# A helical minibinder on the α subunit of eIF2

The binder covered a surface of eukaryotic translation initiation factor 2 subunit 1 (eIF2α) built from β-strands, adjoining loops and a short helical segment. Methionine, leucine and tyrosine side chains lay there among acidic and basic ones.

Target sequence: MPGLSCRFYQHRFPEVEDVVMVNVRSIAEMGAYVSLLEYNNIEGMILLSELSRRRIRSINKLIRIGRNECVVVIRVDKEKGYIDLSKRRVSPEEAIKCEDKFTKSKTVYSILRHVAEVLEYTKDEQLESLFQRTAWVFDEKYKKPGYGAYDVFKQAIGLLCIGKVRLITTWELVIFHVFEPKVVTDTDETELQRQLERLERENAEVDGDDDAEEMEAKTDE

Starting binder, 64 residues: MSEEEFEEFLEELREAYDEGGEEGEFRAMRSVPESELAEFYDFAEDEEDRRVFSDFFYFLKRSR

Modelled complex:
Amino acid sequence: MPGLSCRFYQHRFPEVEDVVMVNVRSIAEMGAYVSLLEYNNIEGMILLSELSRRRIRSINKLIRIGRNECVVVIRVDKEKGYIDLSKRRVSPEEAIKCEDKFTKSKTVYSILRHVAEVLEYTKDEQLESLFQRTAWVFDEKYKKPGYGAYDVFKQAIGLLCIGKVRLITTWELVIFHVFEPKVVTDTDETELQRQLERLERENAEVDGDDDAEEMEAKTDE
Amino acid sequence: MSEEEFEEFLEELREAYDEGGEEGEFRAMRSVPESELAEFYDFAEDEEDRRVFSDFFYFLKRSR
Repeated sequence: MPGLSCRFYQHRFPEVEDVVMVNVRSIAEMGAYVSLLEYNNIEGMILLSELSRRRIRSINKLIRIGRNECVVVIRVDKEKGYIDLSKRRVSPEEAIKCEDKFTKSKTVYSILRHVAEVLEYTKDEQLESLFQRTAWVFDEKYKKPGYGAYDVFKQAIGLLCIGKVRLITTWELVIFHVFEPKVVTDTDETELQRQLERLERENAEVDGDDDAEEMEAKTDE
Repeated sequence: MSEEEFEEFLEELREAYDEGGEEGEFRAMRSVPESELAEFYDFAEDEEDRRVFSDFFYFLKRSR
């Protein structure tokens, strides 16, 4: 639902040297203020000298409000919530890896938001609890934030298609893997694979926009 | 900017901090243009010195 949000990973803050995805929110004389998309839009800052090694007087030629950028974390002050970031220190290889991780983590996020919508969650704490019981468990088990949950969800969909499981929504898949495996019936693996592919495509096309897809909820409106 | 100008400004900030804490330090920096403070940040080689300037920019953002 609109307004529900959660961070992608268990840690509330990134670590120094992490490469993260941010969205540019405002531009000032000294640099740019951004939101960290993977950390529930907490605030960060990129000073002018960290945007480019070249001395460019027009900051809007380097970045634009609303654009996503891959940046590396230079400093984290957890008490005050200050996060200093650098774009110029990110190599092309790191940027590619950052985009790959973000895409997969966003897919997991979209799946869990879909589950939250079906379960009619209304509070962020309910969504966070869902992440704690599912995605973050898998990330911890494989020590790969974002990738762990993604791999499990992708593998679980494949197993359900093969294992004669009939699932209508992604929340049953998540519950099956975390709480209690059940004997399941046949399902159309083409349909499940199509649903996963649609979710991945929608994340790539419209960043941050919700997938107000039809839900099997019993709302009249 | 010279290394001497930078060191003098840092000492001024330390004195302002000793007198009025973080608020005193920020008050001293508020009288300086943001572009000049960004140059001090860029000139600084030590992360502790850079932190002083970036903390002030967060303060400015949150106080506007």

All structures and binding outcomes here came from computed models of the interface, and none was measured. Each design was made from the current lead, the best binder so far, and compared with it. Mutations always refer to the binder, which faced the target mainly with its third and fourth helices.

## 1. p.Phe57Asn

With p.Phe57Asn, predicted affinity was far lower than that of the starting binder, which remained the lead. Phe57, in helix 4, had rested against the target's Met30, Met45 and Leu47 and shared a backbone hydrogen bond with its Tyr33. The variant could not be placed reliably. A small polar amide was probably a poor substitute for a ring on this hydrophobic patch.

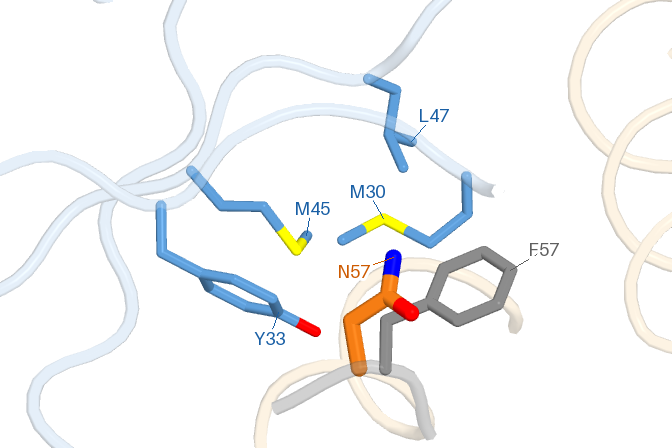
p.Phe57Asn overlaid on the earlier pose near target Met30, Tyr33, Met45 and Leu47, with the old side chain gray, the new one orange and target residues blue. The close-ups each come from a single predicted structure, whose polar contacts are dashed; a bond that most other predictions lack is treated as absent in the text.

## 2. p.Tyr58Trp

The mutation p.Tyr58Trp was computed to be favorable and gave a new lead. Tyr58, in helix 4, had lain against target Glu43, Gly44, Met45 and Tyr82, hydrogen-bonding to the backbone of Met45 and Ile83. Tryptophan kept that packing, extended it to Ile83 and hydrogen-bonded to target Asp84 instead. The larger indole seemed to cover the strands more fully while still offering a donor.

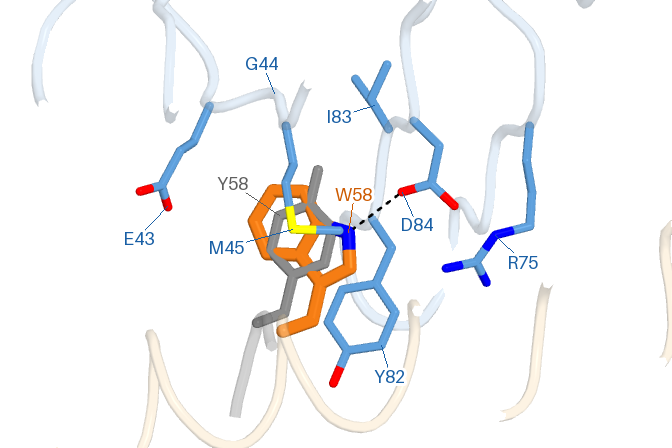
p.Tyr58Trp beside target Glu43, Gly44, Met45, Tyr82, Ile83 and Asp84.

## 3. p.Trp58Gln

The predicted effect of p.Trp58Gln was strongly negative, and tryptophan was retained. No dependable binding geometry emerged. Glutamine can donate a hydrogen bond, but presumably could not replace the broad ring that had spanned the target's Gly44, Met45, Tyr82 and Ile83.

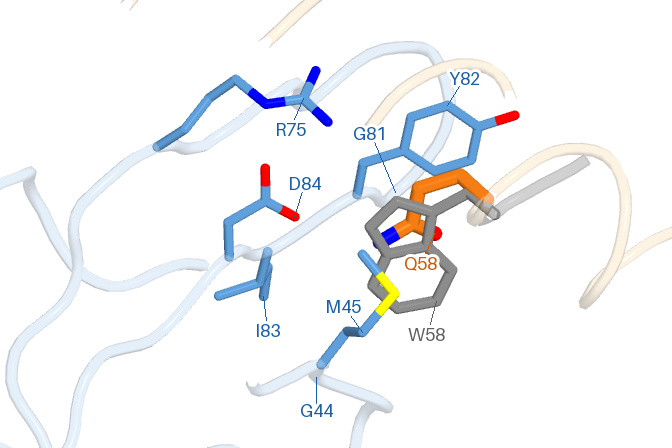
p.Trp58Gln overlaid on the earlier pose near target Gly44, Met45, Tyr82 and Asp84.

## 4. p.Asp55Tyr/p.Trp58Asn

For p.Asp55Tyr/p.Trp58Asn, predicted affinity fell sharply, and the lead stood. Asp55, in helix 4, had formed a salt bridge with target Arg75 and touched Tyr82. The design removed that charge along with the neighboring indole, and its placement became uncertain. Either change could have contributed.

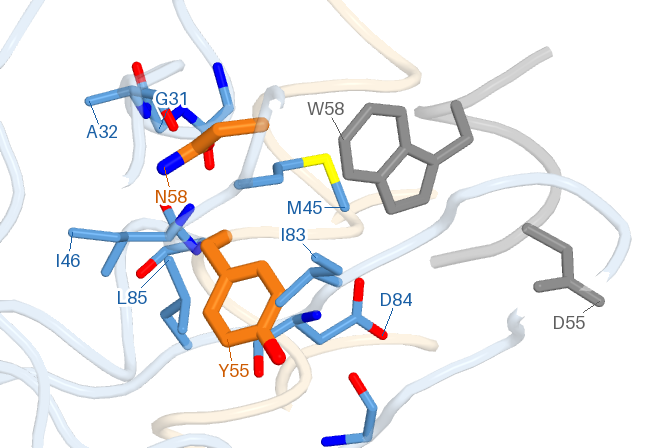
p.Asp55Tyr/p.Trp58Asn overlaid on the earlier pose near target Met45, Leu47, Arg75 and Asp84.

## 5. p.Tyr41Pro/p.Ser54Pro

The pair p.Tyr41Pro/p.Ser54Pro was computed to be highly unfavorable and was dropped. Tyr41, in helix 3, had leaned on target Leu47, while Ser54, in helix 4, had hydrogen-bonded to target Arg75 and Asp84. The model settled on no clear complex. Proline lacks a backbone NH, so these mutations may have distorted the helices as well as removing contacts.

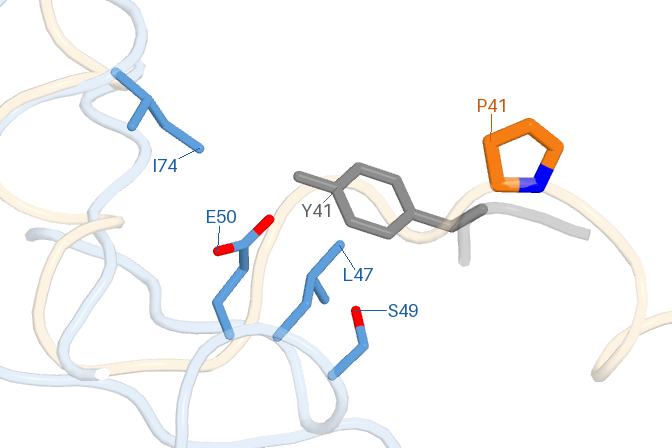
p.Tyr41Pro overlaid on the earlier pose near target Leu47, Ser49, Glu50 and Ile74.

## 6. p.Trp58Phe/p.Lys61Arg

Predicted affinity was much lower with p.Trp58Phe/p.Lys61Arg, leaving the lead unchanged. Phe58 still met target Gly44, Met45, Tyr82 and Ile83, but lost the contact with Glu43 and the hydrogen bond to Asp84. Farther along helix 4, Arg61 preserved lysine's packing on target Tyr33 and Glu43 and its salt bridge to Glu43, adding a hydrogen bond to Ser26. A ring without a donor was the likelier cause, although the mutations were not separated.

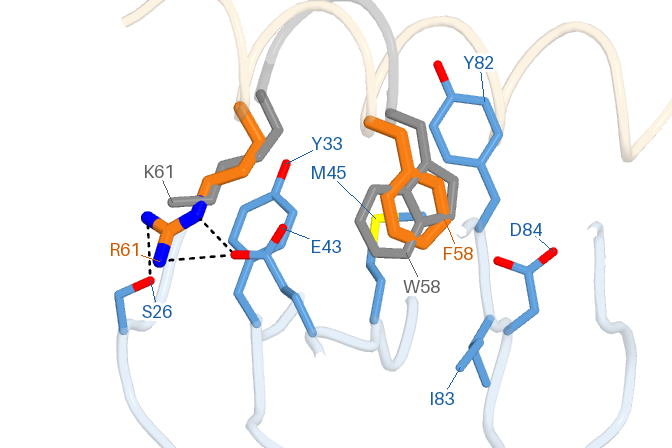
p.Trp58Phe/p.Lys61Arg with target Ser26, Tyr33, Glu43, Met45, Tyr82 and Asp84.

## 7. p.Glu47Leu/p.Phe57Ala

Combining p.Glu47Leu/p.Phe57Ala had a large negative predicted effect, and neither mutation was kept. The binder's Glu47, in helix 4, had only grazed target Ile74 and Arg89, whereas Phe57 had covered the methionine-rich patch. No trustworthy arrangement was found. Reducing that ring to a methyl group plausibly mattered more, in line with design 1.

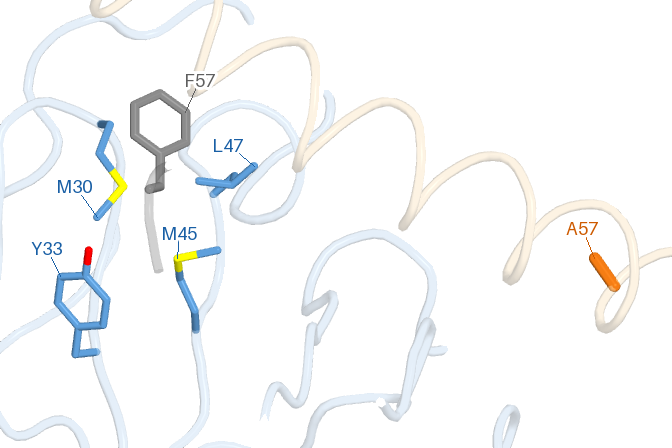
p.Phe57Ala overlaid on the earlier pose near target Met30, Tyr33, Met45 and Leu47.

## 8. p.Ser54Leu/p.Phe57Val

The design p.Ser54Leu/p.Phe57Val was computed to be very unfavorable and was set aside. Its position on the target was unresolved. Leucine had no hydroxyl to offer target Arg75 and Asp84, and valine, though hydrophobic, was probably too short to cover Met30, Met45 and Leu47. The share of each could not be assigned.

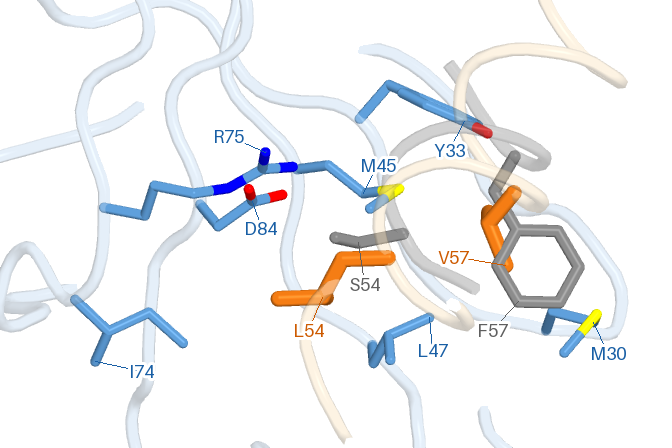
p.Ser54Leu/p.Phe57Val with target Met30, Met45, Leu47, Arg75 and Asp84.

## 9. p.Trp58Asn

On its own, p.Trp58Asn lowered predicted affinity greatly, so the lead was unchanged. Again no convincing complex formed in the model, probably because a short amide left the target's strands uncovered. This mutation was thus sufficient for a loss like that in design 4, which said little about tyrosine at binder position 55.

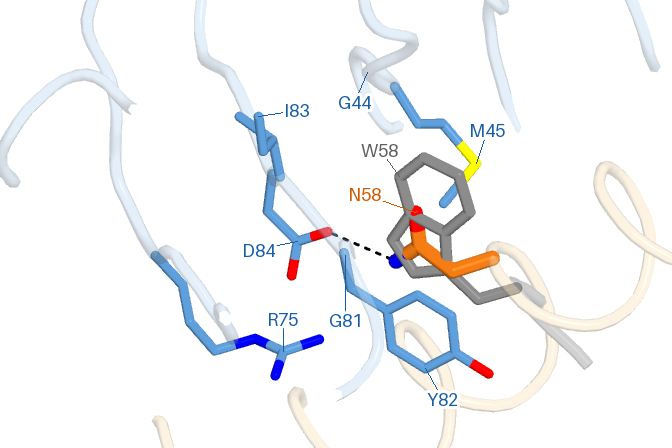
p.Trp58Asn near target Gly44, Met45, Tyr82, Ile83 and Asp84.

## 10. p.Ser54Glu

The predicted effect of p.Ser54Glu was negative, and serine stayed. Serine had hydrogen-bonded to the oppositely charged target residues Arg75 and Asp84. Glutamate gained a salt bridge to Arg75 and contact with target Leu47, but brought its negative charge close to Asp84. That repulsion may have outweighed the gains at a site suited to a small, neutral hydroxyl.

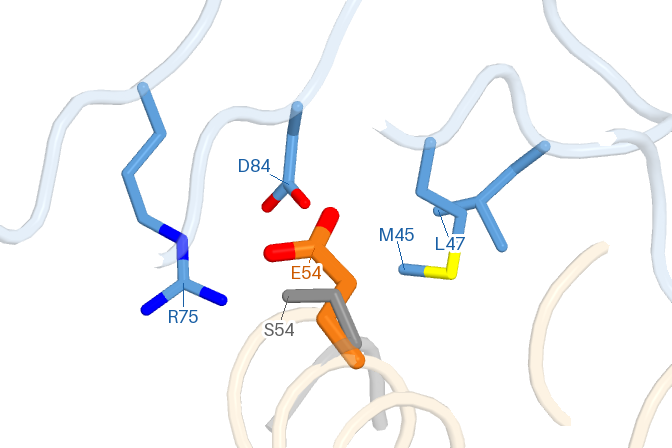
p.Ser54Glu among target Met45, Leu47, Arg75 and Asp84.

## 11. p.Ala38Leu

Introducing p.Ala38Leu raised predicted affinity, and this design became the lead. Ala38, in helix 3, had touched target Met30 in the starting model but made no consistent contact in the current lead. Leucine reached the target's Met30, Leu47 and Leu48, and the binder's Tyr41 gained contact with target Ser49. The longer side chain likely buried more of the hydrophobic patch already used by Phe57.

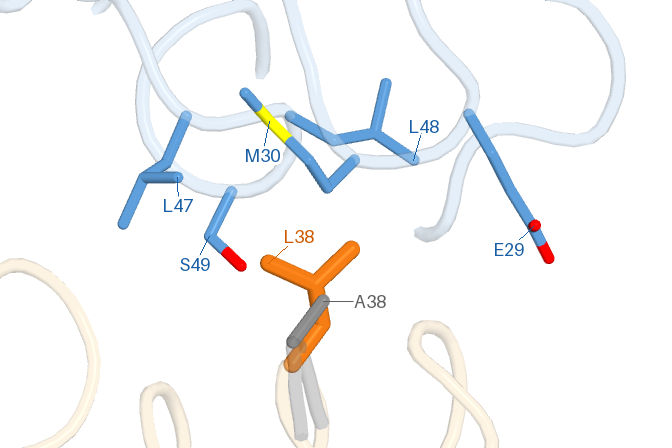
p.Ala38Leu facing target Met30, Leu47, Leu48 and Ser49.

## 12. p.Arg51Met/p.Trp58Arg

Together, p.Arg51Met/p.Trp58Arg were computed to be strongly unfavorable and were not carried forward. Arg51, in helix 4, had lain against target Arg75 despite their like charges. The variant had no well-defined placement. Any relief of that repulsion was probably overwhelmed by exchanging the indole at position 58 for a flexible, charged chain.

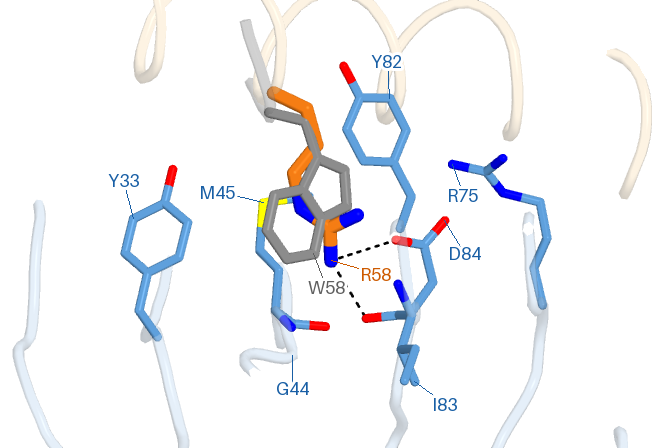
p.Trp58Arg near target Met45, Arg75, Tyr82, Ile83 and Asp84.

## 13. p.Glu34Arg/p.Asp55Asn

With p.Glu34Arg/p.Asp55Asn, predicted affinity was essentially unchanged, and the current lead was kept. In helix 3, Glu34 had sat near the like-charged target Glu29, which arginine merely brushed. Asn55 replaced the salt bridge to target Arg75 with a hydrogen bond and lost contact with Tyr82, while the binder's Leu38 slipped off target Leu47. Gains and losses may have cancelled, or each may have been minor.

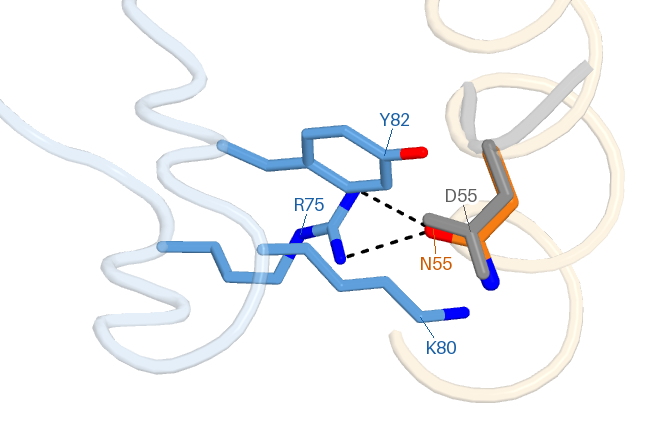
p.Asp55Asn beside target Arg75, Lys80 and Tyr82.

## 14. p.Trp58Ser

Predicted affinity dropped steeply with p.Trp58Ser, which was discarded. The model could not orient the binder with confidence. Serine was presumably too small either to cover target Met45, Tyr82 and Ile83 or to reach Asp84, echoing the results with the amides.

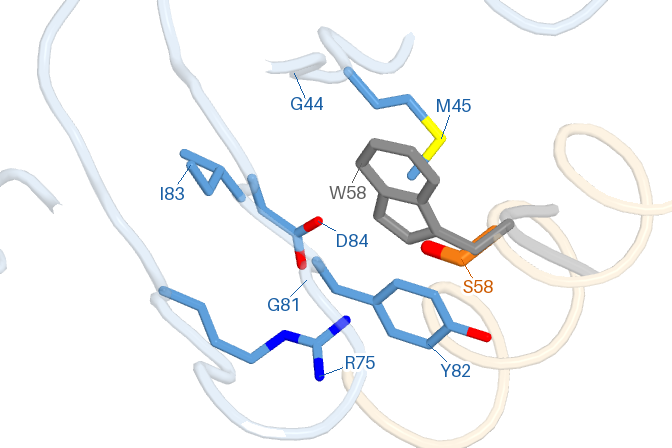
p.Trp58Ser overlaid on the earlier pose near target Met45, Tyr82, Ile83 and Asp84.

## 15. p.Asp42Glu/p.Lys61His

The double mutation p.Asp42Glu/p.Lys61His had a positive predicted effect and supplied the next lead. In helix 3, Glu42 rested against target Ser49, to which aspartate had hydrogen-bonded. His61 packed against target Tyr33 and Glu43, with a hydrogen bond to Glu43 replacing lysine's salt bridge. Binder Tyr41 lost contact with Ser49, and binder Arg62 with target Tyr82. A compact ring may have fitted well beside Tyr33, but the contacts did not clearly explain the gain, and neither mutation was tried alone.

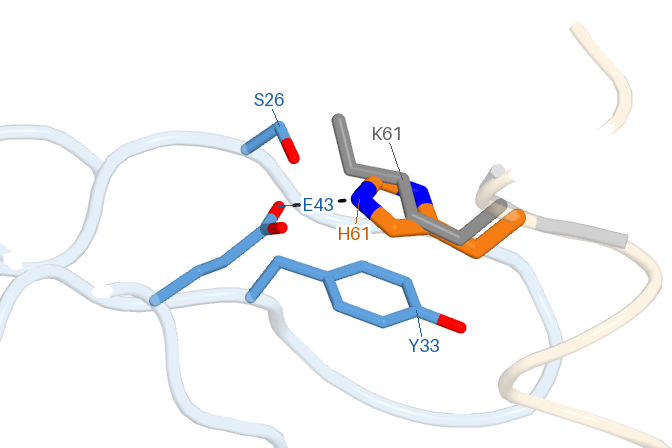
p.Lys61His next to target Ser26, Tyr33 and Glu43.

## 16. p.Phe53Val/p.Asp55Ser

Predicted affinity was higher with p.Phe53Val/p.Asp55Ser, and both mutations entered the lead. Position 53, in helix 4, made no lasting target contact with either side chain. Ser55 hydrogen-bonded to target Arg75, giving up the salt bridge and the contact with Tyr82. Elsewhere, binder Tyr41 regained contact with target Ser49 and Glu42 hydrogen-bonded to it, while Phe57 lost its backbone hydrogen bond with target Tyr33 and Trp58 its packing there. The helices may have settled slightly differently, but neither mutation could be credited individually.

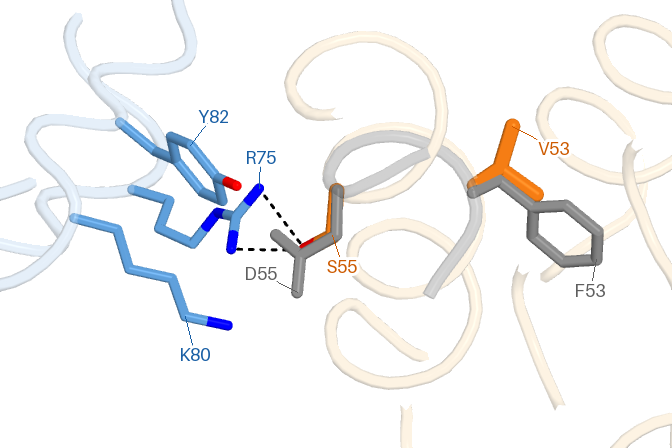
p.Phe53Val/p.Asp55Ser with target Arg75, Lys80 and Tyr82.

## 17. p.Glu47Ile/p.Arg50Asn

The combination p.Glu47Ile/p.Arg50Asn was computed to be highly unfavorable, and the lead held. In helix 4, Glu47 had by now formed a salt bridge with target Arg89, while Arg50 lay near that same positive charge. No reliable complex was obtained. Losing the bridge may have cost more than removing the repulsion gained, though the effects were not isolated.

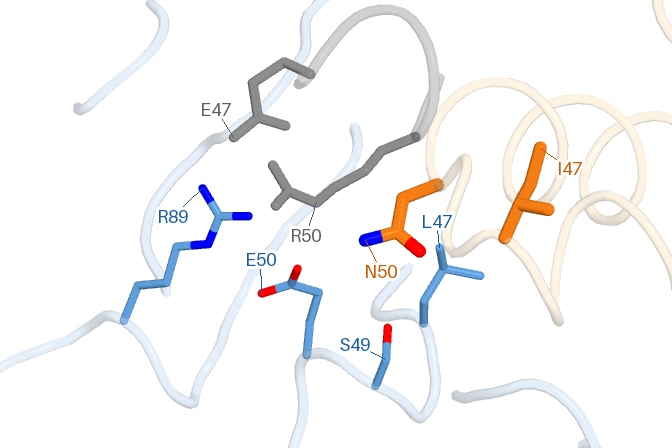
p.Glu47Ile/p.Arg50Asn overlaid on the earlier pose near target Leu47, Ser49, Glu50 and Arg89.

## The resulting binder

Design 16 was the best overall, carrying p.Ala38Leu/p.Asp42Glu/p.Phe53Val/p.Asp55Ser/p.Tyr58Trp/p.Lys61His. Its interface was modelled with confidence, and its predicted affinity was far higher than at the start.

Final sequence: MSEEEFEEFLEELREAYDEGGEEGEFRAMRSVPESELLEFYEFAEDEEDRRVVSSFFWFLHRSR

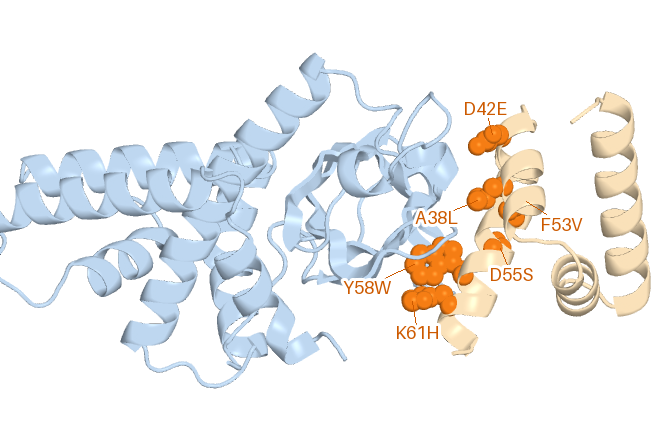
The final complex, with the target pale blue, the binder pale orange and side chains that differ from the start as orange spheres.

## What the predictions favored

The predictions favored adjacent aromatic anchors on the binder's fourth helix. Phenylalanine at 57 covered target Met30, Met45 and Leu47, and leucine at 38 extended that hydrophobic cover. Position 58 did best with a large ring bearing a hydrogen-bond donor, tryptophan ahead of tyrosine, lying across the strands and reaching target Asp84.

Around this core, serine at binder position 54 suited the target's Arg75 and Asp84, and position 55 could meet Arg75 without a negative charge. With less direct support, the models favored histidine at 61 beside target Tyr33 and Glu43, Tyr41 and Glu42 near target Ser49, and glutamate at 47 opposite target Arg89.

The changes to avoid were smaller or nonaromatic side chains at 57 and 58, a negative charge at 54 and, probably, proline within the contacting helices.